# A minibinder against a Mon2/Sec7/BIG1-like protein

The target was the Mon2/Sec7/BIG1-like dimerisation and cyclophilin-binding domain-containing protein from Pentapetalae.

Target sequence, possibly a single domain: MAFMAALESDLRALSAEARRRYPAVKDGAEHAILKLRSLSSPSEIVHNEDILRIFLMACEVRTVKLSVIGLSCLQKLITHDAVAPSALKEILSTLKNHAEMTDETVQLKTLQTILIVFQSHLHPENEVIAYFMFDLPRSRINYTCLPGSSHGS

Starting binder sequence: DEELREAYREVLRPRLRRLGELLEAHEAAGEGSEEARRLFREIFREWDDILDELPRIRERYEAALEAA

Backbone model:
Amino acid sequence: MAFMAALESDLRALSAEARRRYPAVKDGAEHAILKLRSLSSPSEIVHNEDILRIFLMACEVRTVKLSVIGLSCLQKLITHDAVAPSALKEILSTLKNHAEMTDETVQLKTLQTILIVFQSHLHPENEVIAYFMFDLPRSRINYTCLPGSSHGS
Amino acid sequence: DEELREAYREVLRPRLRRLGELLEAHEAAGEGSEEARRLFREIFREWDDILDELPRIRERYEAALEAA
Repeated sequence: MAFMAALESDLRALSAEARRRYPAVKDGAEHAILKLRSLSSPSEIVHNEDILRIFLMACEVRTVKLSVIGLSCLQKLITHDAVAPSALKEILSTLKNHAEMTDETVQLKTLQTILIVFQSHLHPENEVIAYFMFDLPRSRINYTCLPGSSHGS
Repeated sequence: DEELREAYREVLRPRLRRLGELLEAHEAAGEGSEEARRLFREIFREWDDILDELPRIRERYEAALEAA
């Protein structure tokens, strides 16, 4: 699936998920769809922070479904060089905040996104690694506390 | 800065590569399977091991700065 089509599909999923409880996210996603359709090429995304901003806003709600969509979209943007280096600190702040979520899917996506940032060209290798790695929290997963009943959180 | 790049290549990059391999294996293992649960624990054990190495890398970097 083409990158631009995948982003639009993600934005539609975000809008549908947010429509009942998070109207600011729904409205932002629909605005971002219109912005995305106005672009001539993927390279223009880096100059339109509105698209990045809605995915970060979705993560800030801190629900499992919105976080999964938001993190997945961030990964696509980073791997396609559609993120300006100036956004790196805000992305890292979002990832650090998600380390506090207990949902296994969110925790895995958060760690996967951190790894993608390390593999990207968004940062000077020594500066980001030193700052980012020394400031990260340890896993909040209590894998030594295995419940006898089902868990999702 | 050369010291931090060297620590990245020697210590962090191999561990990050291993973490990536575990994440790929977890994605392939099928949701809810015993293999997925084992890989989940191994992923975060590897992450904690990476974080345990950070003080050693920091000490190397600070020692290099003082020698300069």

All structures and binding outcomes described here were computed, not measured.

## Trial 1. Asp48Phe

Asp48Phe likely made the binder looser than the reference, the best design so far and initially the starting one. Asp48, in the binder's second helix, had hydrogen-bonded to the backbone of target Ser139. A phenyl ring cannot make that bond, which may explain why the variant found no reliable placement.

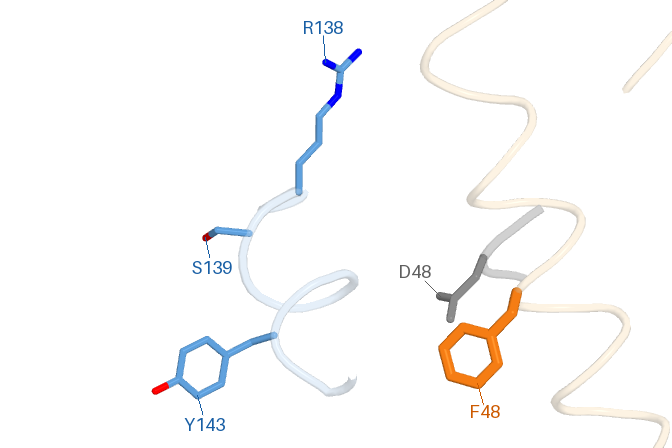
Asp48Phe, with the old side chain in gray, the new in orange, and target Arg138, Ser139 and Tyr143 in blue. These views use one predicted model apiece and draw its polar contacts as dashes; only those that persist from model to model count as bonds in the text.

## Trial 2. Asp1Glu, Leu19Val and Asp48Gln

These substitutions yielded a predicted looser binder, with no well-defined complex. Binder Asp1 had only grazed target Asn126, while Leu19, in the first helix, had rested against target Leu111. Valine's shorter reach or the loss of Asp48's charge could have been responsible.

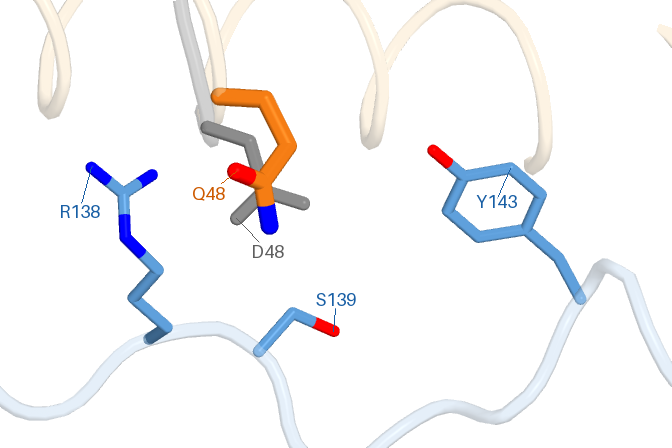
Asp48Gln, overlaid on the earlier pose, near target Arg138, Ser139 and Tyr143.

## Trial 3. Asp48Pro

The Asp48Pro variant was predicted to bind far less avidly than the reference, and its position was uncertain. Proline both removes the carboxylate that bonded to target Ser139 and interrupts helical hydrogen bonding, a plausible double penalty.

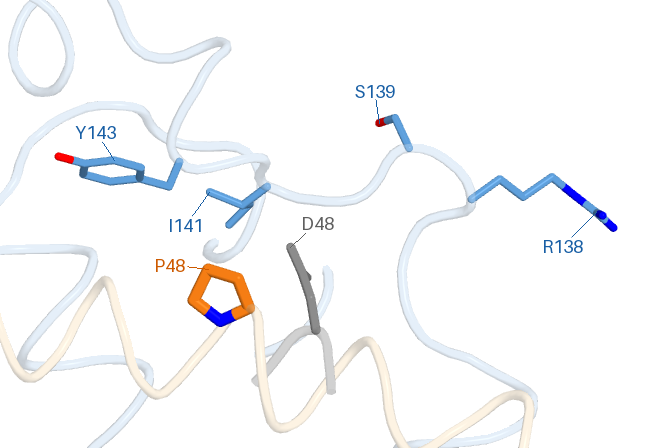
Asp48Pro near target Arg138, Ser139, Ile141 and Tyr143.

## Trial 4. Asp52Thr

Asp52Thr left the modelled binding neither tighter nor looser, and was not kept. A salt bridge from the binder's second helix to target Arg138 became a hydrogen bond to the same residue. A neutral polar partner apparently sufficed here.

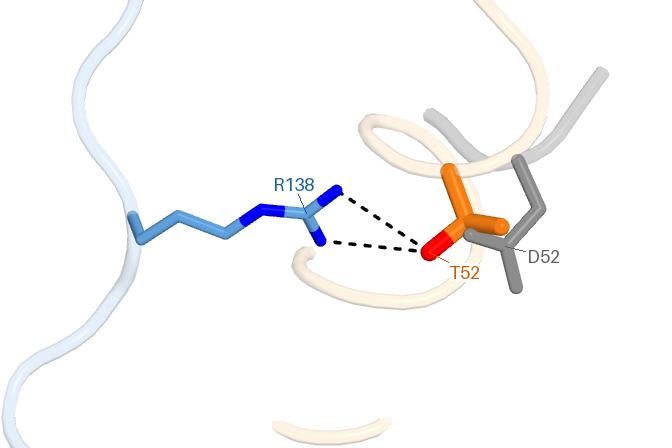
Asp52Thr beside target Arg138.

## Trial 5. His26Val

His26Val yielded a much looser binder in the prediction. His26, in the binder's first helix, had lain against target Leu108, whereas the variant could not be placed reliably. Valine, short and branched near the backbone, may have lacked the reach or weakened the helix.

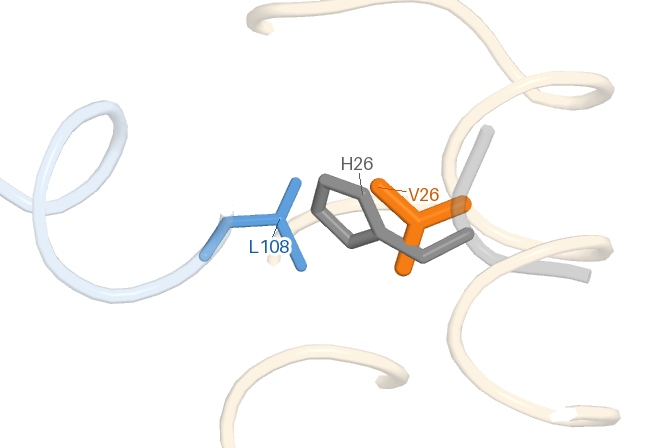
His26Val beside target Leu108.

## Trial 6. Leu23Arg

The Leu23Arg variant was expected to bind far less avidly than the reference. Leu23, in the binder's first helix, had packed against target Gln112, and no dependable arrangement emerged with arginine. Although glutamine is polar, this site seemed unable to accommodate a long, charged side chain.

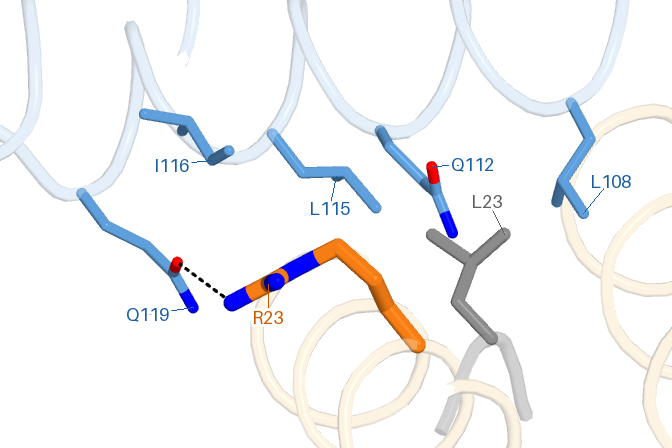
Leu23Arg among target Leu108, Gln112, Leu115, Ile116 and Gln119.

## Trial 7. Tyr8Phe, Leu16Arg and Trp47Met

Together these substitutions made predicted binding much looser and left the complex unresolved. Binder Tyr8 had contacted target Glu125 and Ile129; Leu16, target Leu115 and Phe118; and Trp47, target Leu111 and Leu136. Arginine's charge on a hydrophobic patch was a reasonable suspect, but no substitution was isolated.

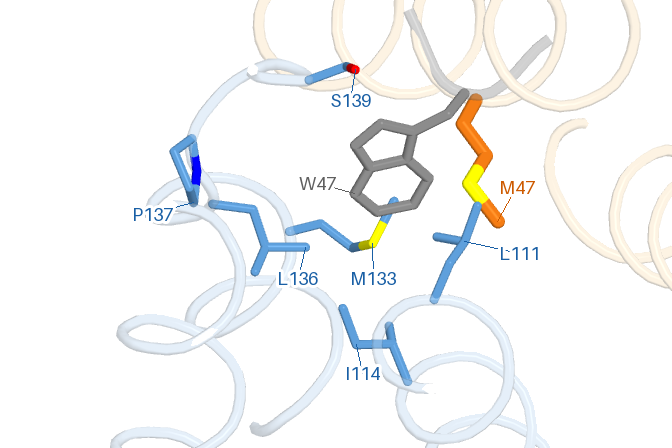
Trp47Met, overlaid on the earlier pose, near target Leu111, Ile114, Met133 and Leu136.

## Trial 8. Glu6Arg, Trp47Phe and Leu54Met

This combination yielded a predicted tighter binder, which became the reference. In the binder's second helix, Phe47 kept tryptophan's contacts with target Leu111 and Leu136, while the longer, flexible Met54 reached target Phe134 as well as Met133. Binder position 6 made no lasting contact before or after.

Elsewhere, binder Arg41 and Tyr61 gained packing with target Cys145 and Tyr131, respectively, and binder Arg45 hydrogen-bonded to the backbone of target Pro147. A better hydrophobic fit may have helped, though the credit belonged to the combination.

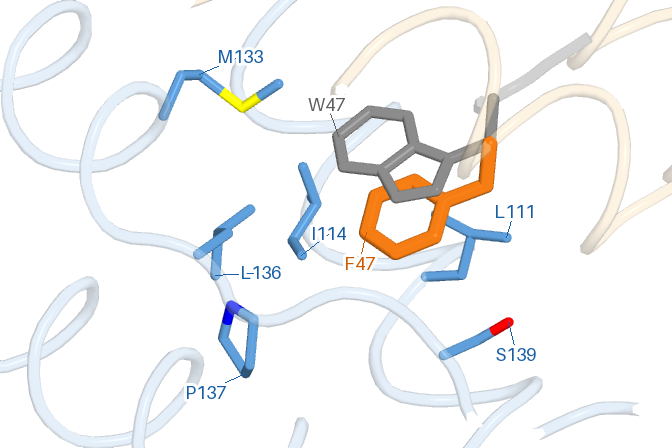
Trp47Phe near target Leu111, Ile114, Met133 and Leu136.

## Trial 9. Glu42Leu, Arg45Ile and Arg56Asn

This variant was predicted to bind far less avidly than the new reference, and lacked a settled orientation. Binder Glu42 and Arg45 had both touched target Leu146, with Arg45 also engaging target Tyr143 and the Pro147 backbone. Binder Arg56 had no regular partner. Isoleucine lacks arginine's reach and hydrogen-bond donors, one possible cause.

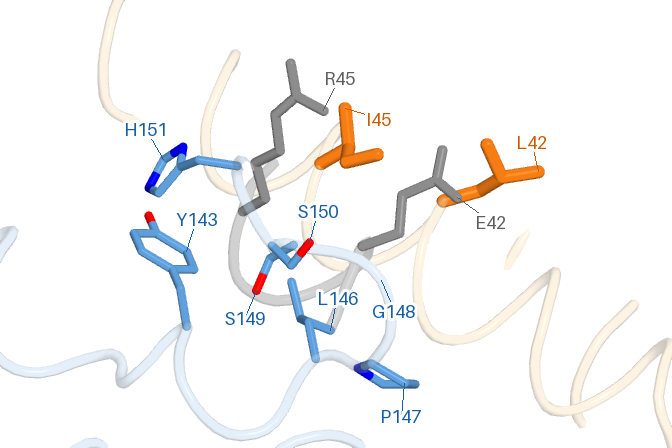
Arg45Ile and Glu42Leu near target Tyr143, Leu146 and Pro147.

## Trial 10. His26Leu, Phe40His and Met54Leu

These substitutions made computed binding much looser, with no trustworthy geometry. Binder His26 and Phe40 had shared target Leu108, and Phe40 had also met target Glu104 and Ile141. A more polar ring may have suited that patch poorly, while restoring binder Leu54 risked the contact with target Phe134. Their effects could not be separated.

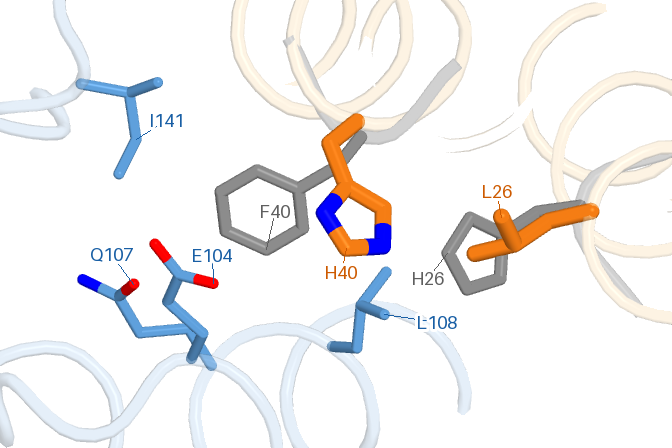
Phe40His and His26Leu, overlaid on the earlier pose, near target Glu104, Gln107, Leu108 and Ile141.

## Trial 11. Tyr8Phe

Tyr8Phe alone yielded a much tighter predicted binder, which became the reference. Tyr8, in the binder's first helix, had by then been resting on target Pro124, whereas Phe8 lay against Asn126, Ile129 and Ala130 of a target helix. Removing the hydroxyl probably let the ring settle on this partly nonpolar surface without burying a polar group.

Binder Leu23 also gained target Leu115, while binder Arg5 lost target Glu125. The same substitution had appeared in trial 7, where its companions or the earlier background presumably masked its value.

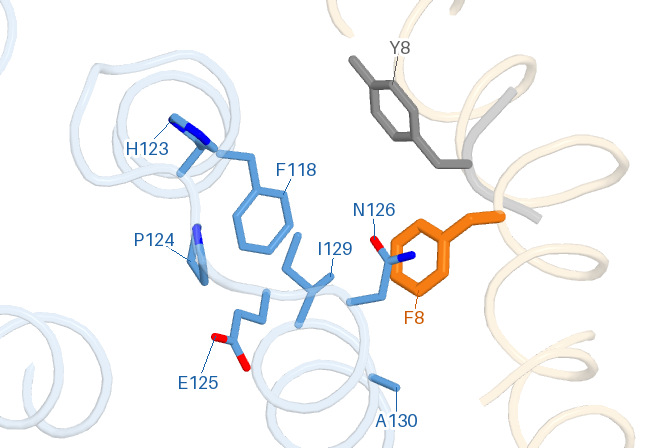
Tyr8Phe near target Pro124, Asn126, Ile129 and Ala130.

## Trial 12. Leu4Phe

The Leu4Phe variant was expected to bind less avidly than the reference. Near the start of the binder's first helix, both side chains touched target Asn126, Glu127 and Ala130, so the added bulk won no new partner. Distant binder Glu42 lost target Leu146, but the local contacts did not explain the decline.

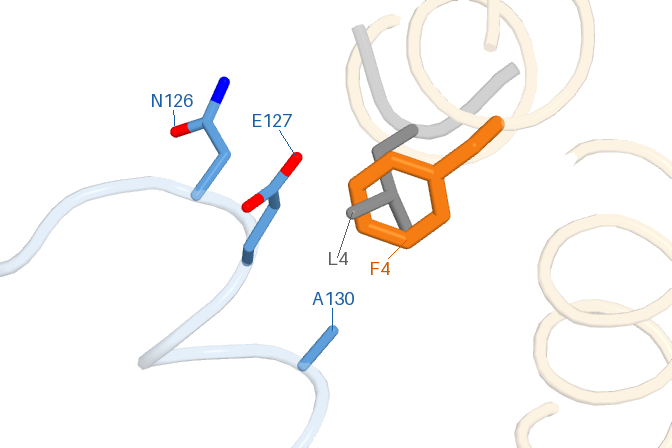
Leu4Phe beside target Asn126, Glu127 and Ala130.

## Trial 13. Phe44Arg

Phe44Arg made the binder far looser in the prediction. From the binder's second helix, Phe44 had bridged a target helix (Gln107, Leu108, Leu111) and loop (Ser139, Ile141). The variant had no convincing placement, probably because this largely hydrophobic site accommodated charge poorly.

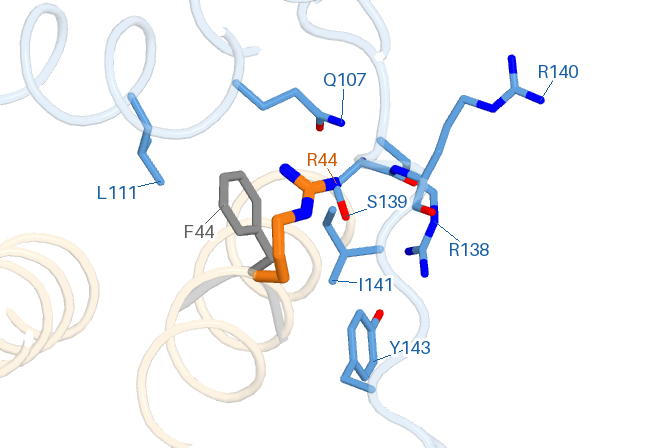
Phe44Arg, overlaid on the earlier pose, near target Gln107, Leu111, Ser139 and Ile141.

## Trial 14. Leu19Met, Glu27Leu and Arg45Gln

These substitutions yielded a much looser modelled binder of uncertain orientation. Binder Leu19 had packed against target Leu111 and Leu115, Glu27 had hydrogen-bonded to target Gln112, and Arg45 had lain along target Tyr143 and Leu146. Leucine cannot preserve that bond and glutamine is shorter than arginine, but any of the changes might have contributed.

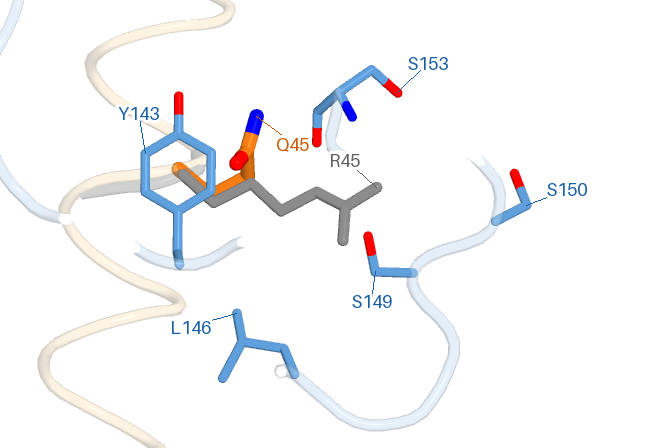
Arg45Gln, overlaid on the earlier pose, near target Tyr143, Leu146 and Ser149.

## Trial 15. Phe44Ser

The Phe44Ser variant was predicted to bind far less avidly than the reference. Serine made no persistent contact, and the binder shifted. Its Leu23 and His26 picked up target Leu111 and Leu108, while its Leu19, Phe40 and Arg41 lost target Leu111, Ile141 and Leu146, respectively. Together with trial 13, this suggested that the site needed nonpolar bulk.

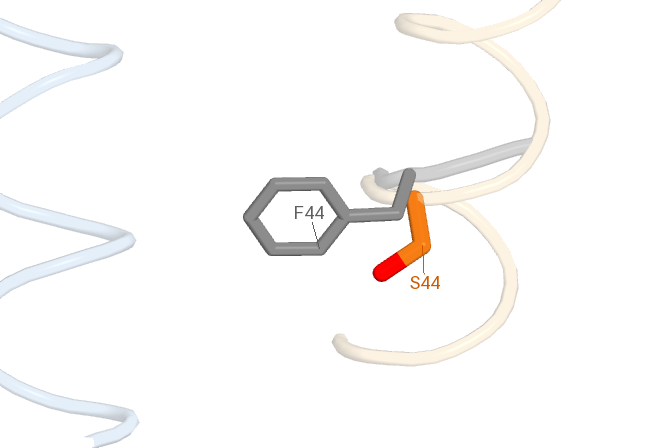
Phe44Ser, with the old binder overlaid on the new pose and no target residue close enough to draw.

## Trial 16. Phe40Tyr, Phe44Arg and Phe47Trp

These substitutions made predicted binding looser than the reference's. The binder moved, its Tyr40 giving up target Ile141 and hydrogen-bonding to target Gln107, the only partner Arg44 retained. Binder Trp47 kept target Leu111 but exchanged Leu136 for Ile114 and Phe132, and contacts along the first helix rearranged. The penalty was smaller than for Phe44Arg alone, so the larger rings may have partly compensated.

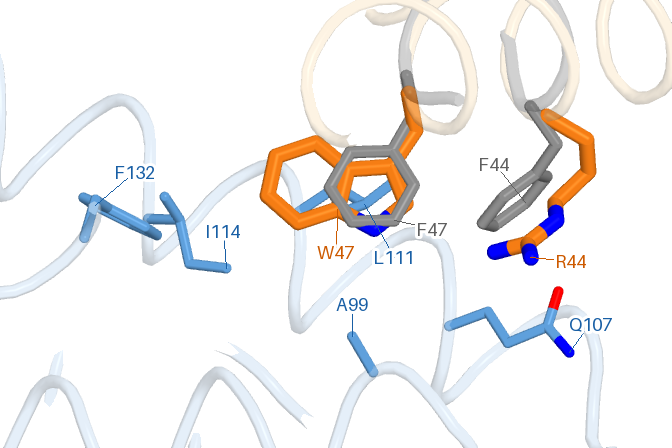
Phe44Arg and Phe47Trp, with the old binder overlaid on the new pose, near target Gln107, Leu111, Ile114 and Phe132.

## Trial 17. Gly20Ile

Gly20Ile yielded a far looser predicted binder, with no clear bound arrangement. Gly20, in the binder's first helix, had only brushed target Leu115. Its lack of a side chain may have allowed a close approach that isoleucine obstructed.

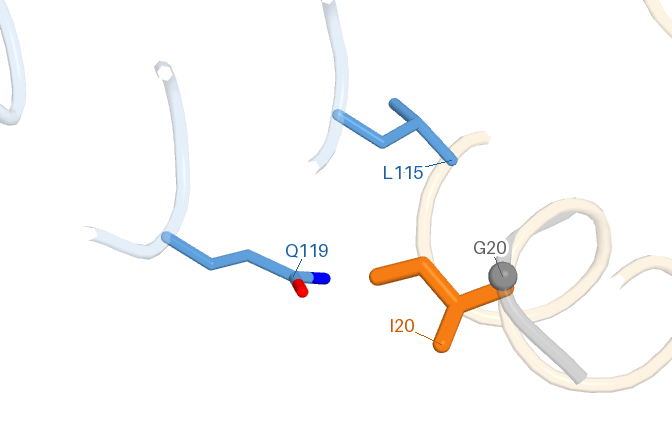
Gly20Ile, overlaid on the earlier pose, beside target Leu115 and Gln119.

## The final design and what the target favored

The best design came from trial 11. It carried Glu6Arg, Tyr8Phe, Trp47Phe and Leu54Met, had a confidently modelled interface, and was predicted to bind far better than the starting binder.

Final sequence: DEELRRAFREVLRPRLRRLGELLEAHEAAGEGSEEARRLFREIFREFDDILDEMPRIRERYEAALEAA

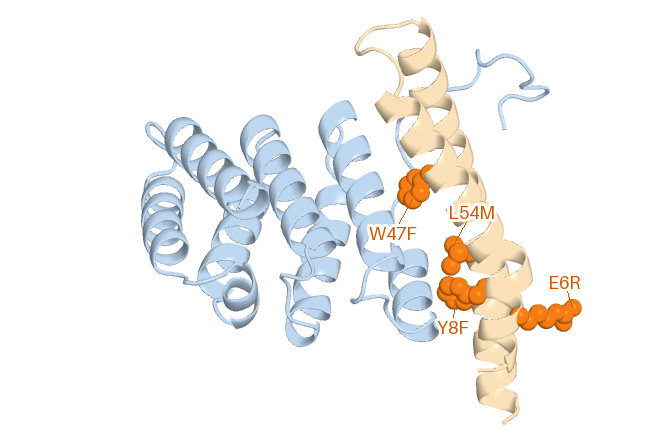
The final complex, with the target pale blue, the binder pale orange and the side chains that differ from the start as orange spheres.

The predictions favored a hydrophobic face spanning both binder helices. Phe40, Phe44 and Phe47 covered target Leu108, Leu111, Leu136 and Ile141, while binder Leu16, Leu19 and Leu23 followed the target helix from Leu111 to Phe118. Phenylalanine at binder position 8 gave the clearest single gain, leucine was preferred to phenylalanine at position 4, and Met54 met target Met133 and Phe134.

Around this face, the favored design kept polar partners: binder Asp48 for target Arg138, Ser139 and Tyr143, Glu27 for target Gln112, and the long Arg41 and Arg45 for target Tyr143 and Leu146. Binder position 52 accepted aspartate or threonine opposite target Arg138.

The predictions argued against replacing binder Asp48, and against arginine at position 23, arginine or serine at 44, valine at 26 and the bulk of isoleucine at 20.